# Designing a minibinder against an insect PH domain-containing protein

A helix that exposes greasy side chains among charged ones poses an awkward problem for a binder. The nonpolar surface has to be covered closely enough to exclude water, while the charges beside it need either a partner or continued access to solvent. The target here, a PH domain-containing protein from Neoptera, presented such a site, with tryptophan, phenylalanine and tyrosine rings set among glutamates and an arginine.

Target sequence: MFGLFNGVLNASPSGYIPEMEQIISQLERGTLVTKFSWRKKAERKTTLAIRRETRQIVWTRPGPTTKTTFDGAVNLGEVKEVRLGKNSKDFEKWPEDAKKIESSKCFVVFYGNEFNLRVLSVAALSEAECELWIRGLKYLVKDAITAPYPLQVQAWLRREFYSMETPRETNQRVHEQRN

Starting binder, 69 residues: MRFYFMGNYTDEEIEEMLVEALAYKDRKDRARGLPPVIPFEELPPEDREILKRFLRNLARELAERRRRR

This is the structural model for those sequences.
Amino acid sequence: MFGLFNGVLNASPSGYIPEMEQIISQLERGTLVTKFSWRKKAERKTTLAIRRETRQIVWTRPGPTTKTTFDGAVNLGEVKEVRLGKNSKDFEKWPEDAKKIESSKCFVVFYGNEFNLRVLSVAALSEAECELWIRGLKYLVKDAITAPYPLQVQAWLRREFYSMETPRETNQRVHEQRN
Amino acid sequence: MRFYFMGNYTDEEIEEMLVEALAYKDRKDRARGLPPVIPFEELPPEDREILKRFLRNLARELAERRRRR
Repeated sequence: MFGLFNGVLNASPSGYIPEMEQIISQLERGTLVTKFSWRKKAERKTTLAIRRETRQIVWTRPGPTTKTTFDGAVNLGEVKEVRLGKNSKDFEKWPEDAKKIESSKCFVVFYGNEFNLRVLSVAALSEAECELWIRGLKYLVKDAITAPYPLQVQAWLRREFYSMETPRETNQRVHEQRN
Repeated sequence: MRFYFMGNYTDEEIEEMLVEALAYKDRKDRARGLPPVIPFEELPPEDREILKRFLRNLARELAERRRRR
């Protein structure tokens, strides 16, 4: 009657989800996507990546080899929604390009404030990569919004200091050498 | 408005930098309709120490990058 202690070991599951850690690592390395935007149609071979230390989504378009900065960024703490599919004005603007890509490979990131909502619209190379992005972004957005206050300030400080020091010096030096 | 980061700052210097940085963040965030930023002086002591250590380390990192050019 009392011979069975709960014979289950008191081992908790190991730390945080190993699968999510692998997903985030892949997103940090970056993936090729097609980026849809209002001003330009489909920009194939865009590299989309996560910068964990600044808590940002960043991307780089194909371009001159002298370019050393990201072409754009979204602060994860400003993301309002990550949605599967092609429901955005960017995809609607370019229906001939959009119809060539299955909705299951596409996702949309809504970000900004209540009076200035913006959209990042992308198509991944596969359904599997699209799912990695959606799962990873939902986790990373929640982490950014719920982070302890000192960690939110740290990410902001790093963004501000990098914008003041790094891009100006790098771009100026490369350009001056060509002259 | 250039920043030249030295590797060594006093505690008072780090605190002054954090007071000014958070005040600047508050002004930017208000312009965007975001919530007020907690002033450095009103943070719990443990949060203040976390931020001081972080900024000191960031300043050293940026000074090292400047030396490498």

All structures and outcomes below came from computer prediction, and none was measured in an experiment.

In the starting model, two binder helices and their adjoining loops lay against the target's helical stretch from Y149 to M164. Each variant was made from the best design so far, called the incumbent, and compared with it. Changes always refer to binder residues.

1. The variant M6→K/R56→A/R60→K changed a residue in the opening loop and two in helix 2, none in steady contact with the target. Predicted binding stayed about the same, and the starting design remained the incumbent. The replacements found no lasting partners either, which probably explains the tolerance.

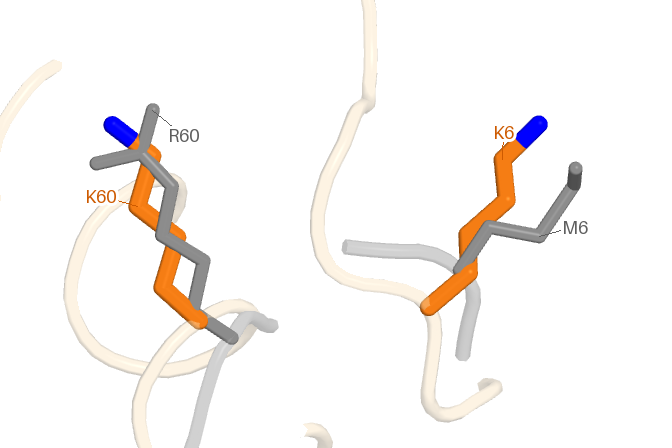
M6→K and R60→K, with no target residue near enough to draw; close-ups show old side chains in gray, new ones in orange and any target residues in blue. Throughout, dashed lines are the polar contacts of just the one model drawn; the text follows the consensus of the predictions, so the two can differ.

2. In L22→I/I38→V/L55→I, the old residues all lay at the interface. L22 in helix 1 touched target V153, L55 in helix 2 touched target F161, and I38 in the connecting loop rested on target Y149 and made a backbone hydrogen bond to it. The changes were predicted to weaken binding greatly and were dropped. The binder could no longer be placed reliably. Isoleucine branches closer to the backbone than leucine, and valine is shorter than isoleucine, so any of these swaps may have spoiled a close fit.

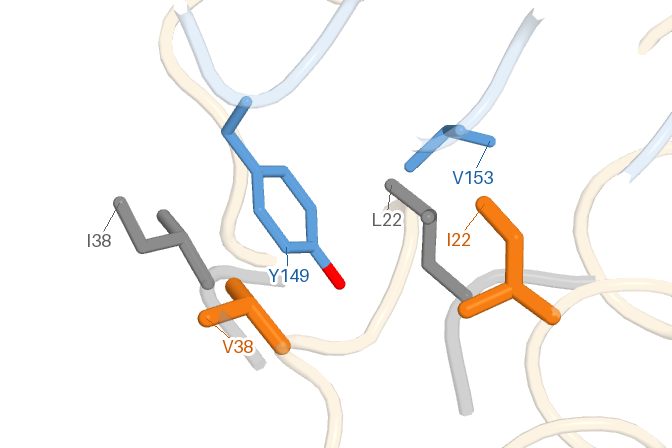
I38→V and L22→I with target Y149 and V153.

3. A21→I/D47→S/L51→K involved both helices. A21 had sat against target W156, D47 against P150, and L51 against P150 and V153. Binding was predicted to be far weaker, and the incumbent stayed. No dependable complex emerged. Putting lysine's charge on a nonpolar patch was a plausible cause, although the other changes could also have contributed.

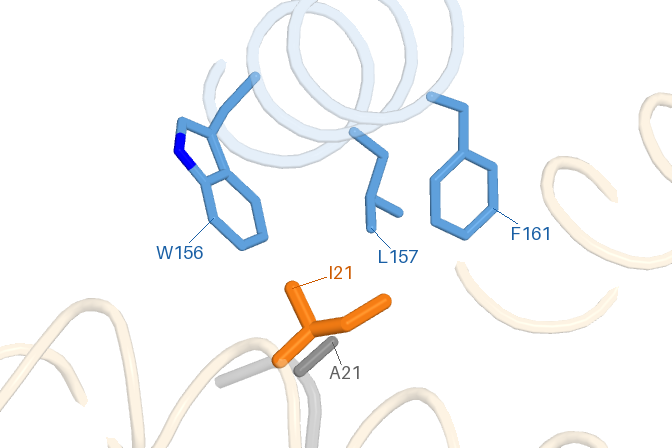
A21→I, laid onto the earlier design's pose, with target W156, L157 and F161.

4. M1→V altered the binder's first residue, which had no steady partner. It made little difference to predicted binding and was not kept. The valine did reach target M164, but a contact made by a presumably mobile chain end may be worth little.

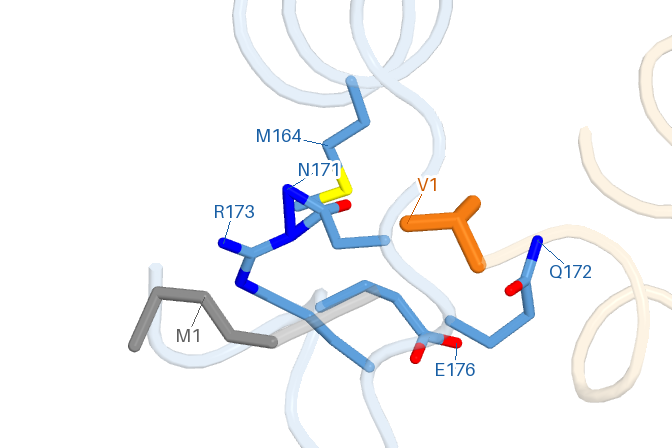
M1→V, with the old binder laid onto the new pose, near target M164, N171, Q172, R173 and E176.

5. L62→M replaced a leucine late in helix 2 that lay against target F161. This was predicted to strengthen binding, and the variant became the incumbent. M62 kept the F161 contact and extended to target Y162 and E165. Methionine is longer than leucine and unbranched, and its polarizable sulfur suits aromatic rings, so it probably followed this edge of the site more closely.

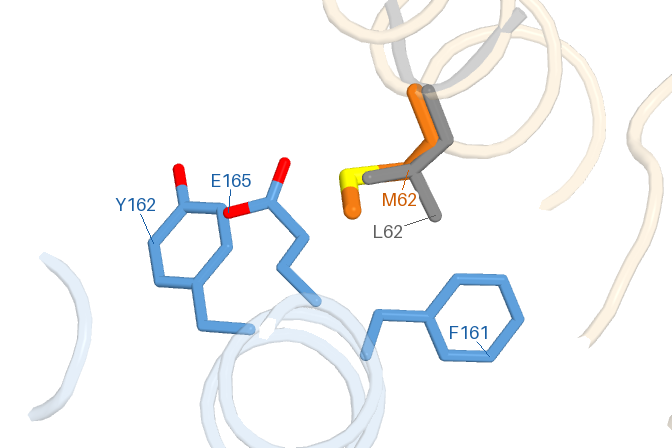
L62→M with target F161, Y162 and E165.

6. Before L18→W/K25→F/G33→L, helix 1 residues L18 and K25 respectively grazed target L157 and lay on target W156, while loop residue G33 just brushed target F115. The prediction was for much weaker binding, so none of the changes was retained. The model gave no trustworthy arrangement to inspect. Added bulk may have crowded the interface, or the loop may have needed glycine's flexibility.

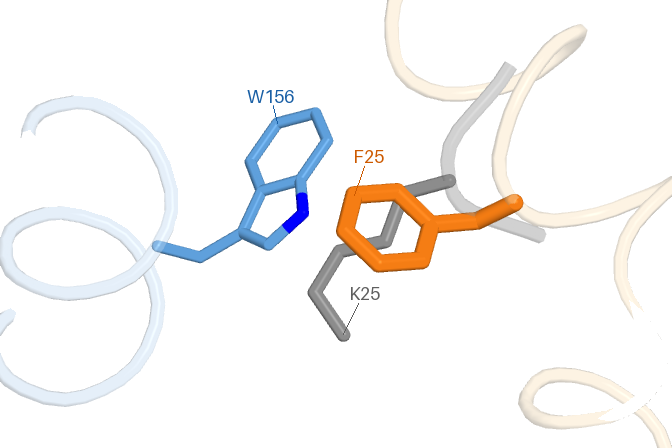
K25→F, laid onto the earlier design's pose, with target W156.

7. K25→R/L34→I/L43→I exchanged side chains for close relatives. K25 had touched target W156, and the loop leucines L34 and L43 had touched target N113 and Y149. Together the changes were predicted to weaken binding, and the incumbent held. R25 and I43 kept their partners, and binder R65 settled against target Y162, but I34 had no steady contact. That loss may have mattered, though it was not tested alone.

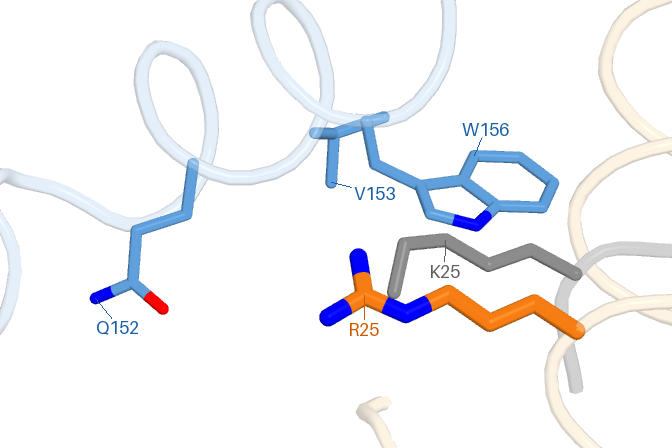
K25→R with target Q152, V153 and W156.

8. F3→R put a charged side chain in the opening loop, where phenylalanine had leaned on target M164. Predicted binding was essentially unchanged, and F3 was retained. The arginine made no lasting contact, which suggested that the ring's hold on M164 had contributed little.

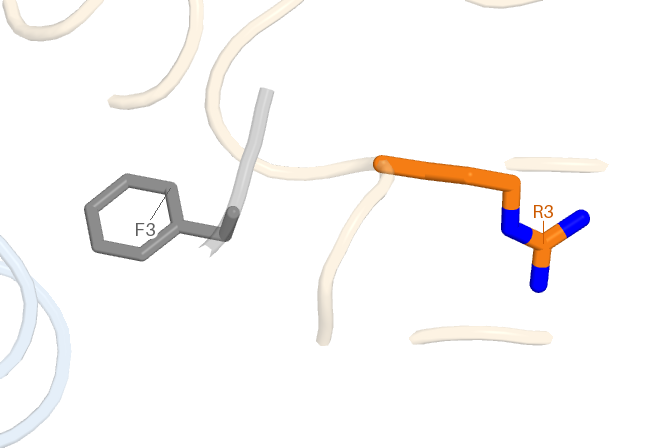
F3→R, with the old binder laid onto the new pose and no target residue near enough to draw.

9. R2→Y changed the neighbouring loop residue, which had no regular contact with the target. Binding was predicted to be neither stronger nor weaker, leaving the incumbent in place. The tyrosine also lacked a steady partner, so its ring probably buried little surface.

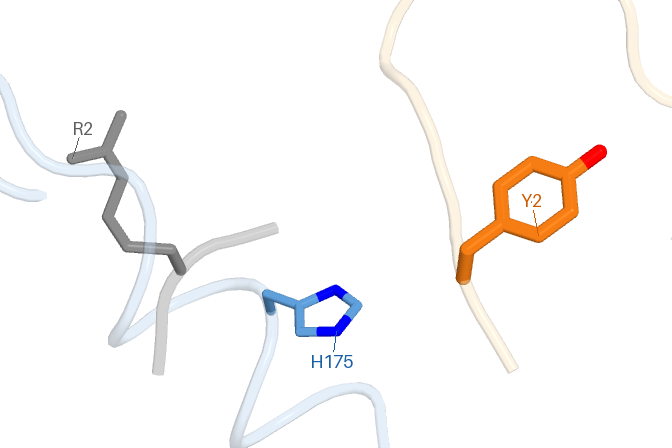
R2→Y, with the old binder laid onto the new pose, near target H175.

10. R2→Y/L34→K/I50→Y combined that change with one at L34, which touched target N113, and one at I50 in helix 2, which in the incumbent only skimmed target P150 and Q154. The variant came out level in predicted binding and was set aside. K34 formed a salt bridge with target E78, while Y50 lay against target P150, L151 and Q154 and hydrogen-bonded to Q154. These polar interactions may only have repaid the cost of displacing water.

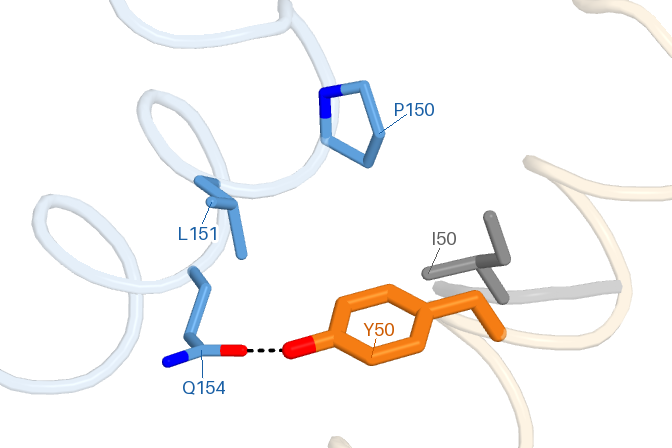
I50→Y with target P150, L151 and Q154.

11. I50→Y was then made alone, again replacing the isoleucine that lightly touched target P150 and Q154. Predicted binding hardly moved, and I50 stayed. The tyrosine reproduced its contacts and hydrogen bond, and binder R65 met target Y162. This argued against a hidden benefit from Y50 in the previous variant, and showed that a richer set of contacts need not improve a design.

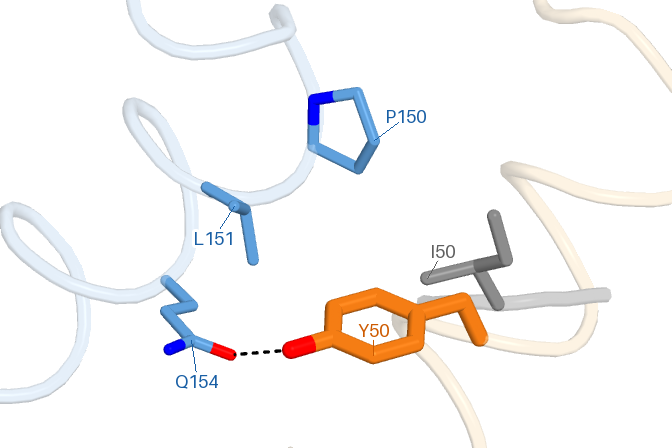
I50→Y as a single change, beside target P150, L151 and Q154.

12. L22→V/K25→F/V37→E changed the helix 1 residues resting on target V153 and W156, along with a loop valine at the fringe of target Y149. A large weakening of binding was predicted, and the variant was discarded. Its position on the target was too uncertain to assign contacts. K25→F had also appeared in variant 6, which made it a suspect, but shrinking L22 or adding a charge near Y149 could equally have been responsible.

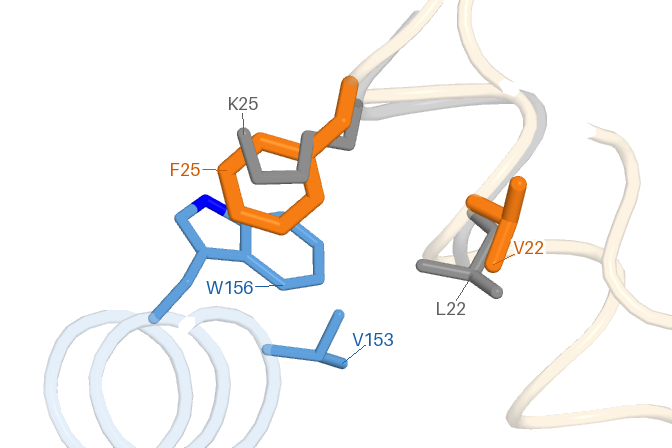
K25→F and L22→V, laid onto the earlier design's pose, with target V153 and W156.

13. D47→K reversed the charge of a residue early in helix 2 that sat against target P150. On its own, this was predicted to weaken binding sharply, so D47 remained. The lysine still touched P150, and the contacts therefore did not explain the result. One possibility is electrostatic: P150 lay near the start of a target helix, where partial positive charge would favor aspartate over lysine.

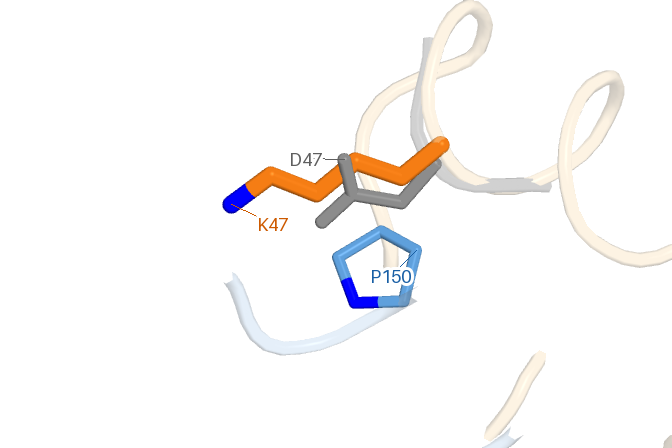
D47→K with target P150.

14. T10→S/K28→R/M62→L changed a loop threonine with no steady partner, a helix 1 lysine salt-bridged to target E160, and the methionine touching target F161, Y162 and E165. Weaker binding was predicted, and the incumbent was kept. S10 remained free and R28 preserved the salt bridge, while L62 touched F161 and Y162 but not E165. Since variant 5 had isolated the opposite change, losing methionine's reach was the likeliest cause.

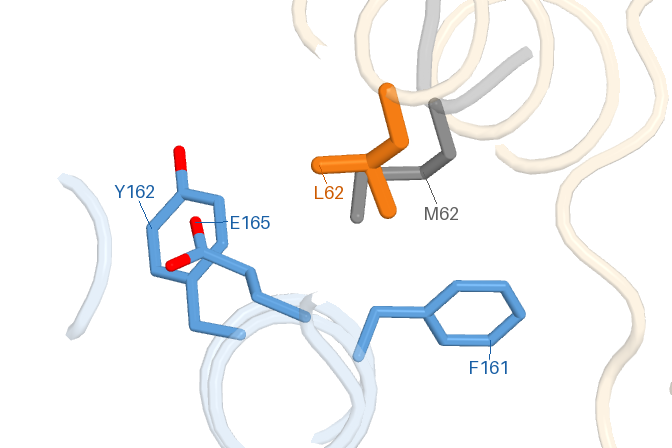
M62→L with target F161, Y162 and E165.

15. A21→L/K28→L/L34→F replaced the helix 1 alanine on target W156, the lysine paired with target E160, and the loop leucine on target N113. The combination was predicted to strengthen binding and became the new incumbent. L21 reached target L157 as well as W156, and F34 spread across target E78, G112 and N113. L28 gave up the salt bridge and only grazed W156, while binder F5 gained a contact with target M164. Fuller coverage by L21 and F34 may have outweighed the lost charge pair, but no single change could be credited.

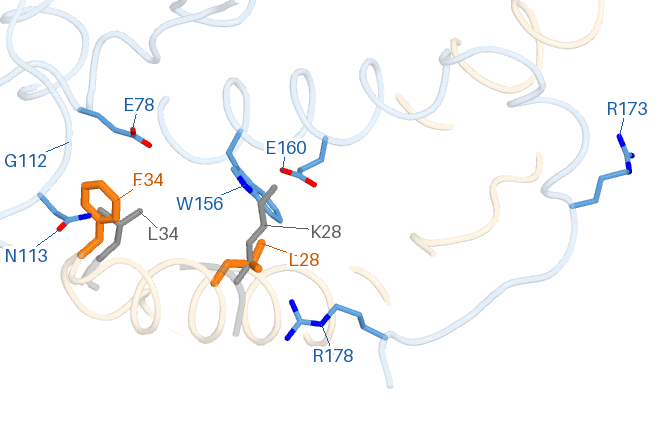
L34→F and K28→L with target residues including E78, G112, N113, W156 and E160.

16. R2→Y was tried on this incumbent, in which R2 made glancing contact with target M164. Predicted binding was much as before, and the change was not adopted. Y2 touched M164 just as faintly, and binder R65 came to rest on target Y162. Position 2 again appeared too peripheral to matter.

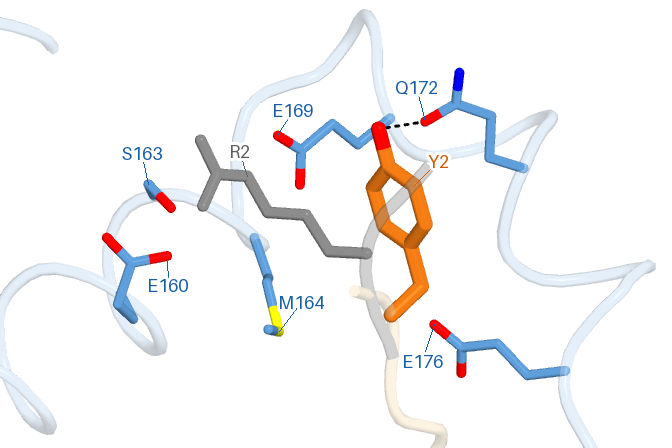
R2→Y with target E160, S163, M164, E169, Q172 and E176.

The best design overall was variant 15, carrying A21→L/K28→L/L34→F/L62→M relative to the start. It was predicted to bind far more strongly than the starting design, and its interface was modelled with confidence.

Final sequence: MRFYFMGNYTDEEIEEMLVELLAYKDRLDRARGFPPVIPFEELPPEDREILKRFLRNLAREMAERRRRR

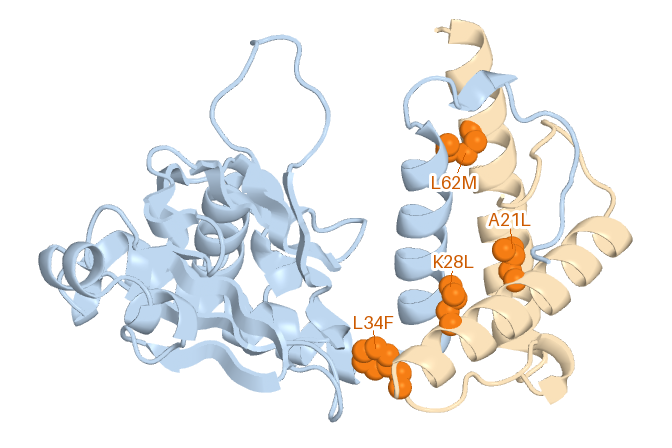
The whole final complex, with the target in pale blue, the binder in pale orange and the side chains that differ from the start as orange spheres.

The predictions favored a binder that covered the target helix with well-fitted, mostly nonpolar side chains. At one end, binder I38 and L43 covered target Y149, while I50, L51 and L22 covered the patch formed by target P150 and V153. In the middle, binder L21, Y24 and K25 surrounded target W156, and binder F54 and L58 lay across target L157 and R158. At the other end, binder F5, L55, L58 and M62 gathered around target F161. Polar contacts lined the rim, with binder R32 pairing with target E78, E61 with target Y162, and R65 with target E165.

The clearest preferences, each supported by a single change, were for flexible methionine over leucine at binder position 62 and for aspartate over lysine at 47. Leucines at 21 and 28 with phenylalanine at 34 were favored as a set, and the salt bridge to target E160 was dispensable in that setting. Changes to the binder's first few residues, or a tyrosine at 50, offered little.

Besides a positive charge at 47, the predictions argued against the combinations that put β-branched residues at 22 or 55, lysine at 51, or phenylalanine at 25, though individual blame there remained uncertain. They favored keeping the shapes of the core leucines, since even a set of conservative nonpolar swaps was predicted to weaken binding greatly.